# Mutating a nanobody against ribosomal protein bS6m

The target was bS6m from the jerboa Jaculus jaculus, a protein of the small subunit of the mitochondrial ribosome.

Target sequence: MPRYELALLLKAMQRPETVAALKRTVEALLDRGAIVRNLESLGERTLPYKISAHSQKHRRAGYFLVDFYAPTTMVDSILDHLSRDTDVVRPTVVKHPLTQEVKECDGIVPVPLQEKLYSTKRSKK

The site combined a helical face, running from target R15 to D31, with neighbouring strands that included R37, N38, L39, S41, F64 and Y69. The binder was a nanobody, numbered here sequentially along its chain rather than by an antibody scheme.

Starting nanobody: QVQLVESGGGLVQAGGSLRLSCAASGAISSLYGVTWFRQAPGKEREFVAAVWFEDGSTTYLPSVKGRFTISRDNAKNTVYLQMSSLKPEDTAVYYCGGGKDYIFFGPNSVDYWGQGTQVTVSS

Folding the sequences together gives this model.
């Protein structure tokens, strides 16, 4: 199963409502055969522009990252489910960035971070 | 700062039952809840069930819902996983994990781990 990152923007809510929305998100992932590796909060953030979702405009959102494995065929179903959740401002799924060295790619030897892995070997073909 | 110790694993026939225990000690007031995970050989550690201490709410892996029950005994500072209707595919090492934050669904979201207890279900 490929590895993905879900960037989940939730509307600004109190902790009980935020926890409930995260539970629904995790359950939707599990129902579709996903294996959740990590879920973290990046805090409440001011959005670069107002986002309209579910008949409301949002200037601020709670930002969460979910690191998971899932069948490729289920990604659209995950996004469709999340887009119907009125507490979800925006769900976005991308392939998870590589976090480790890739040495056979002709000298990528990143000690530190994934940004160098992205820029050097795999994207510059 | 928090220590978790699992017990109750063993060998059981398919269709049988086991109750796993996760005893917590140390700074247990810092825990938001406990999650059970399991890991079969060659597989990723997967979520099984969680309980939030604040409101007692629970979440289950769909394949175990209706067969497994997570519960807490506050007097003993122990979380249980009652497993019924066990199947060979439930064979794994079961781990309890504790979270210092309200987010403790994945293995990398967990702050404290127990040592694991083996559950083996024979057909």
């Amino acid at each position: 199963m490929p590895r993905y990152e879900l960037a989940l923007l939730l509307k600004a809510m109190q902790r009980p409502e935020t926890v409930a929305a995260l539970k629904r998100t995790v359950e939707a992932l599990l129902d579709r055969g996903a294996i959740v590796r990590n879920l973290e909060s990046l805090g409440e953030r001011t959005l670069p522009y107002k986002i309209s979702a579910h008949s409301q405009k949002h200037r601020r959102a709670g930002y969460f990252l979910v690191d998971f494995y899932a069948p490729t065929t289920m990604v659209d179903s995950i996004l469709d489910h999340l887009s119907r959740d009125t507490d979800v401002v925006r769900p976005t799924v991308v392939k998870h960035p590589l976090t480790q060295e890739v040495k056979e790619c002709d000298g990528i030897v990143p000690v530190p971070l994934q940004e160098k892995l992205y820029s050097t070997k795999r994207s510059k073909k | 700062q928090v220590q978790l110790v699992e017990s109750g694993g063993g060998l059981v026939q398919a269709g049988g039952s086991l109750r796993l225990s996760c005893a917590a000690s140390g700074a247990i007031s810092s825990l938001y809840g406990v999650t059970w995970f399991r890991q079969a050989p060659g597989k990723e550690r997967e979520f099984v069930a969680a309980v939030w201490f604040e409101d007692g709410s629970t979440t289950y892996l769909p394949s175990v819902k209706g067969r497994f029950t997570i519960s807490r005994d506050n007097a003993k500072n122990t979380v249980y996983l009652q497993m019924s209707s066990l199947k060979p595919e439930d064979t794994a090492v079961y781990y309890c994990g504790g979270g210092k934050d309200y987010i403790f669904f994945g293995p990398n979201s967990v702050d404290y781990w127990g040592q694991g207890t083996q559950v083996t279900v024979s057909s």

All structures and outcomes below came from computation, with no assay behind them. Each candidate was made from the current lead, meaning the best design up to that point, and was compared with it.

## CDR2 and CDR3 along the helix

The first candidate, T59->G in CDR2, was predicted to be severely damaging. The threonine had rested against target E27, and with glycine there the complex could not be modelled with confidence. Removing the side chain probably took away support on the helix and also loosened the binder's backbone.

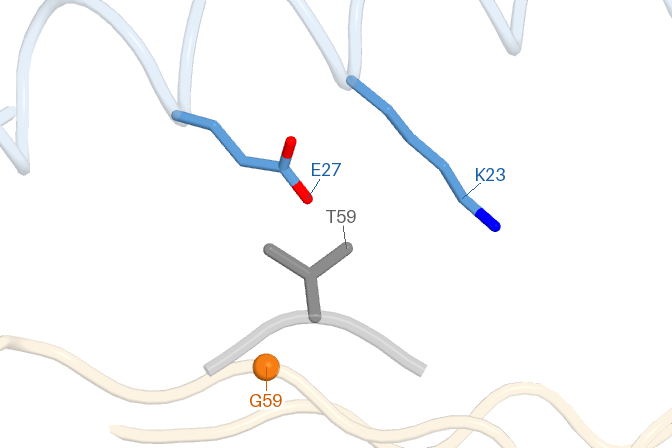
T59->G near target K23 and E27, with the old side chain in gray, the new one in orange and target residues in blue. Only one of the repeated predictions is pictured each time, with dashes for its possible hydrogen bonds; the text counts only contacts that most of the models share.

W52->E, also in CDR2, was predicted to bind more weakly. The tryptophan had covered target V19 and K23, whereas the glutamate version gave no reliable binding geometry. A negative charge beside a lysine can look attractive, but the cost of partly burying a carboxylate next to V19 may have outweighed that.

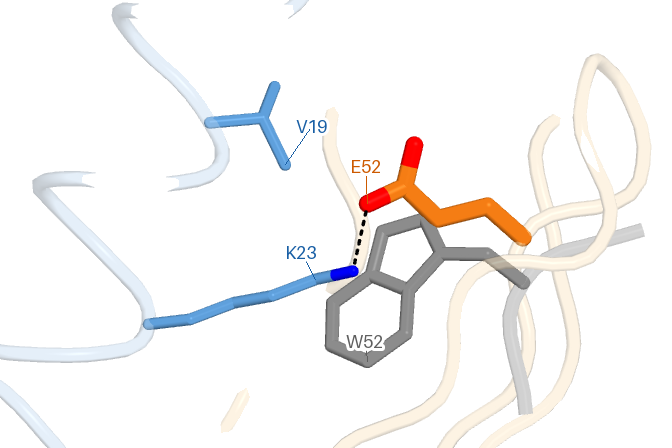
W52->E with target V19 and K23.

In CDR3, Y102->L was predicted to be strongly deleterious. The tyrosine had lain against target R15 and V19, and the leucine variant yielded no trustworthy placement. An aromatic ring offers a broad, flat surface to an arginine and a valine, which a shorter, branched side chain probably could not replace. The starting design remained the current lead.

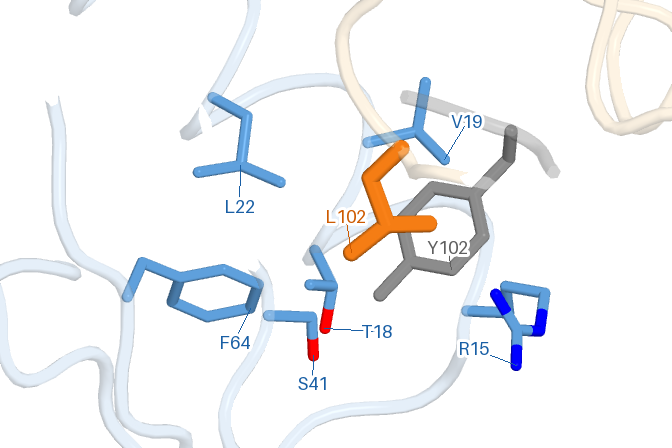
Y102->L among target R15, T18, V19, L22, S41 and F64.

The next candidate combined T59->L with F105->Y and was predicted to bind much more tightly. Where T59 had met only target E27, leucine also reached K23 and V26. In CDR3, Y105 kept the phenylalanine's contacts with target K23, V26 and L39, added L22, and hydrogen bonded to the K23 backbone. Binder K65 also gained a salt bridge with target E27.

Both mutations plausibly improved coverage of the helix, but their contributions could not be separated. The pair was carried forward as the current lead.

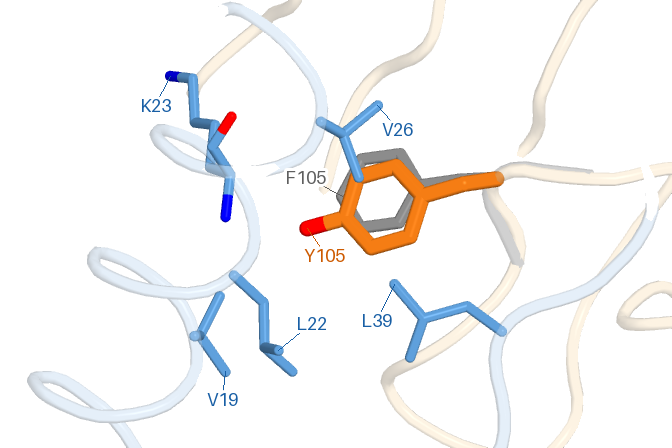
F105->Y beside target V19, L22, K23, V26 and L39.

With L59->I, predicted binding became weaker. Isoleucine still met target K23 and E27 but lost V26, and the salt bridge from binder K65 to E27 disappeared. The two residues are isomers, so shape was the likely issue: leucine branches farther from the backbone, which may have suited the reach to V26. L59 stayed.

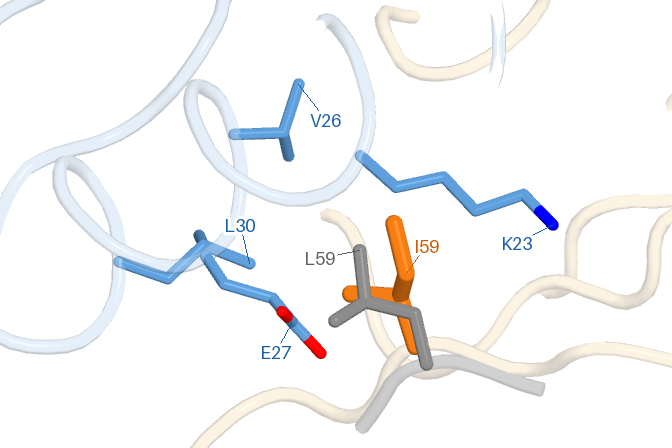
L59->I facing target K23, V26, E27 and L30.

## CDR3 at the strand edge

S109->Y was predicted to be highly damaging. The serine had hydrogen bonded to target N38 and to the backbone of L39. Tyrosine instead lay against target E40 and bonded to the S41 backbone. The backbone hydrogen bond between binder N108 and target R37 was lost, as were the contacts of binder P62 with D31 and binder I103 with F64. The ring was probably too large for a spot where the two backbones came close together, and S109 was retained.

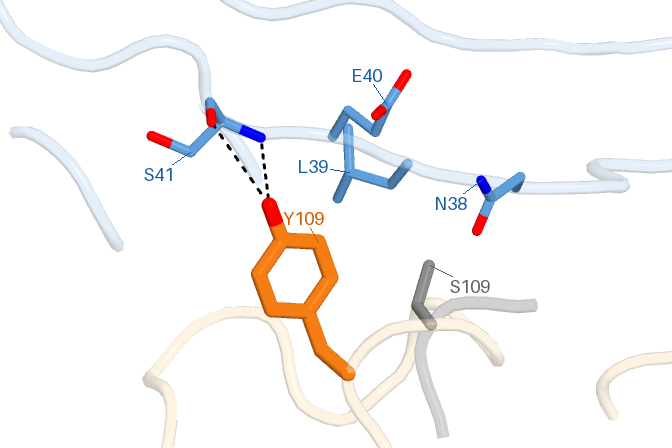
S109->Y alongside target N38, L39, E40 and S41.

## Around the central helix and its adjoining strands

The CDR2 mutation T58->S was predicted to be deleterious and was not kept. Both residues made the same hydrogen bond to target K23 through their backbone, so the contacts did not explain the difference. Threonine's branched side chain may have helped hold the local conformation.

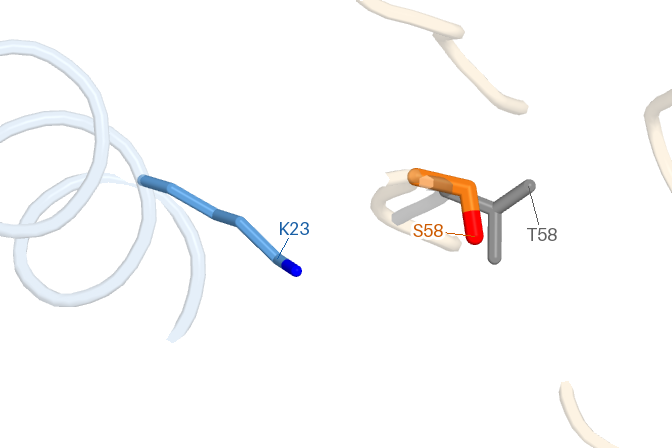
T58->S next to target K23.

Two CDR3 mutations, I103->S and Y105->F, together were predicted to weaken binding greatly. Isoleucine had sat among target L22, L39, S41 and F64, while serine only grazed L22 and L39. Phenylalanine at 105 kept L22, V26 and L39 but lost K23, including the hydrogen bond to its backbone. Either the reduced packing or the missing hydroxyl at 105 could have been responsible, and both mutations were dropped.

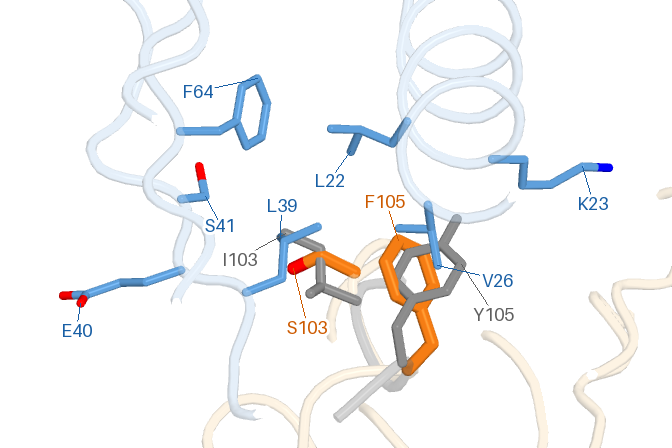
I103->S and Y105->F with target L22, K23, V26, L39, E40, S41 and F64.

Back in CDR2, S57->L was predicted to bind far more weakly. Serine had only brushed target K23, and leucine packed against both V19 and K23. Farther away, however, binder E44, P62 and P107 lost their packing on target Y69, D31 and R37, respectively. The added bulk may have tilted the nanobody, gaining local contact at the expense of the other end of the interface. S57 was kept.

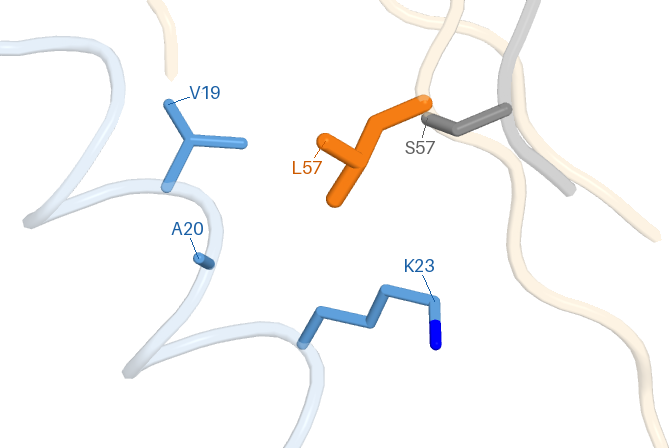
S57->L near target V19, A20 and K23.

I103->T, made alone, was predicted to be advantageous and became the current lead. Of the isoleucine's partners, target L22, L39, S41 and F64, threonine kept only L39. Binder Y32 in CDR1 also lost its hydrogen bond to target R15, so these contact changes did not account for the gain. Threonine preserves isoleucine's branching near the backbone, which serine lacks, and may have maintained the loop's shape with less bulk. That remained a guess, since serine had only been tried alongside another mutation.

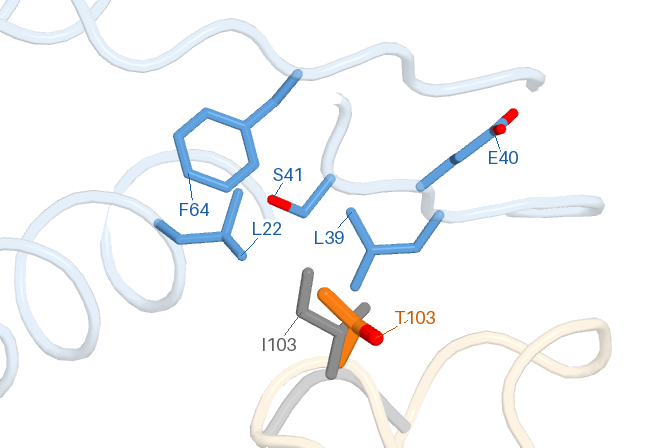
I103->T among target L22, L39, E40, S41 and F64.

Y102->L, now tried on the new lead, was predicted to bind more weakly. Here the tyrosine reached target L22 and F64 as well as R15 and V19. Leucine held only R15 and V19, and binder L59 lost contact with target L30. The ring seemed to span helix and strand in a way leucine could not, so Y102 stayed.

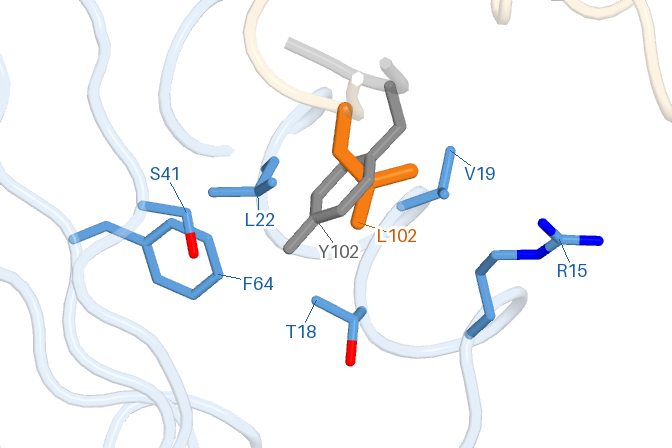
Y102->L with target R15, T18, V19, L22, S41 and F64.

## The CDR3 loop beside target L39

G106->N was predicted to be very damaging. Glycine had made only glancing contact with target L39, yet the asparagine variant could not be placed with confidence. Glycine can adopt unusual backbone angles and fit where there is no room for a side chain, and either property may have mattered just before binder P107. The mutation was discarded.

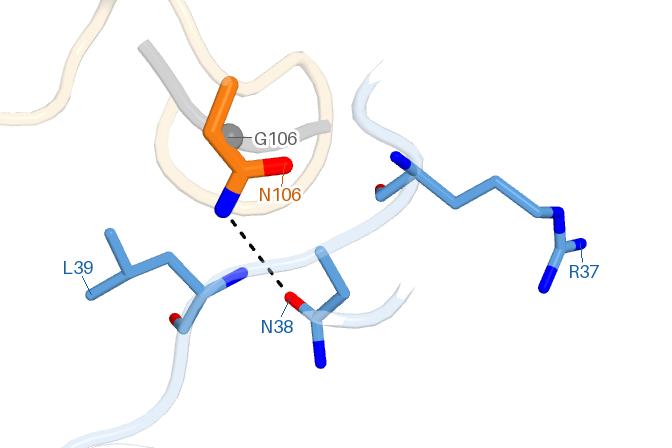
G106->N beside target R37, N38 and L39.

For N108->I, the predicted effect was strongly deleterious. Asparagine had rested on target N38, whereas isoleucine met L39 and the whole nanobody shifted. Binder E54 gained a salt bridge with target R15, binder F104 met R15, and binder Y105 met T18. Meanwhile, binder Y102 came away from R15, V19 and L22. A branched hydrophobic residue probably disturbed the loop's fit along the strand, and the new contacts did not appear to compensate. N108 remained.

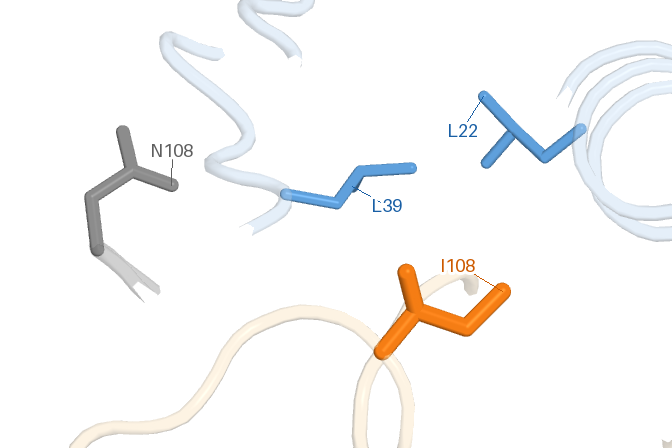
N108->I near target L22 and L39, with the old binder laid onto the new pose.

## CDR1 and CDR2 on the helical face

W52->Q was predicted to be beneficial and was carried into the current lead. Tryptophan had packed on target K23 in the preceding lead, while glutamine merely skimmed V19, and binder Y105 lost its contact with target L39. The contacts offered no clear reason for the improvement. The large ring was evidently dispensable here, and the contrast with glutamate suggested that a neutral side chain suited the position better than a charged one. The two were tried in different backgrounds, however.

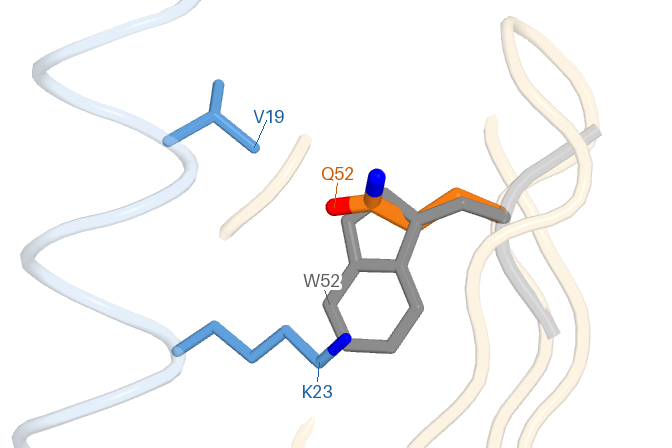
W52->Q facing target V19 and K23.

Y32->I in CDR1, combined with L59->I, was predicted to bind much more weakly. Y32 had lightly touched target R15 and V19, and isoleucine grazed only R15. At 59, isoleucine kept target K23, V26 and E27 but lost L30. New packing of binder Q52 on V19, S57 on K23 and T103 on E40 did not offset this. The reduced reach at 59 echoed the earlier single mutation, but the share due to Y32->I was unknown. Neither was adopted.

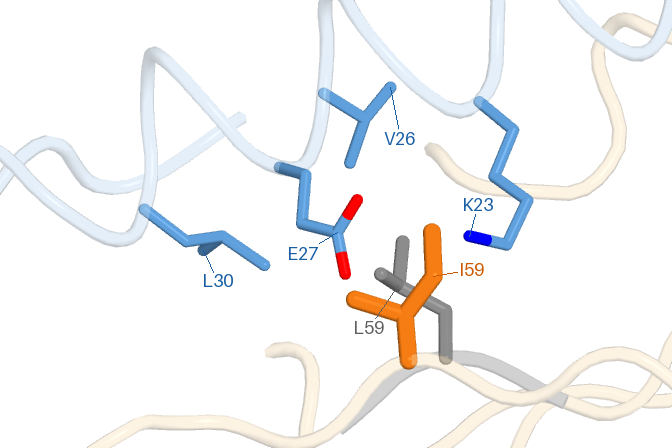
L59->I against target K23, V26, E27 and L30.

## The complete interface

The best design carried W52->Q, T59->L, I103->T and F105->Y. It was predicted to bind far more tightly than the starting nanobody, with a confidently modelled interface.

Final nanobody: QVQLVESGGGLVQAGGSLRLSCAASGAISSLYGVTWFRQAPGKEREFVAAVQFEDGSTLYLPSVKGRFTISRDNAKNTVYLQMSSLKPEDTAVYYCGGGKDYTFYGPNSVDYWGQGTQVTVSS

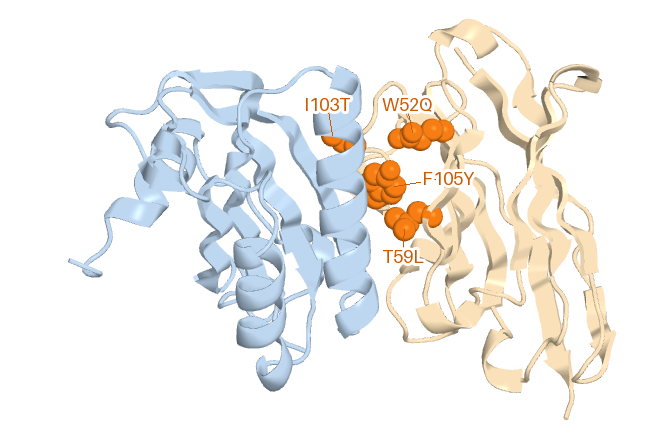
The whole final complex, with the target in pale blue, the binder in pale orange and the side chains that differ from the start as orange spheres.

Along the helix, the predictions favored leucine at binder 59, spanning target K23, V26, E27 and L30, and tyrosine at 102, linking R15, V19 and L22 with F64. Tyrosine at 105 ended up on target V26, although its benefit was never isolated. Binder T58 bonded to K23 through its backbone, and binder E54 formed a salt bridge with R15.

At the strand edge, the predictions favored a small or polar residue at each of the tested positions G106, N108 and S109. The N108 backbone paired with target R37, and S109 hydrogen bonded to N38 and the L39 backbone. The framework, never mutated, contributed E44 against target R37 and Y69, F47 against L30, and P62 against L30 and D31.

Moderately sized, neutral polar residues were preferred at binder 52 and 103, even though they touched less of the target. The predictions argued against added bulk at 57, 106 and 109, isoleucine at 108 or 59, glycine at 59, serine at 58, glutamate at 52 and leucine at 102. Overall, they favored covering the helix with well-shaped side chains while leaving CDR3 room to lie close against the strand.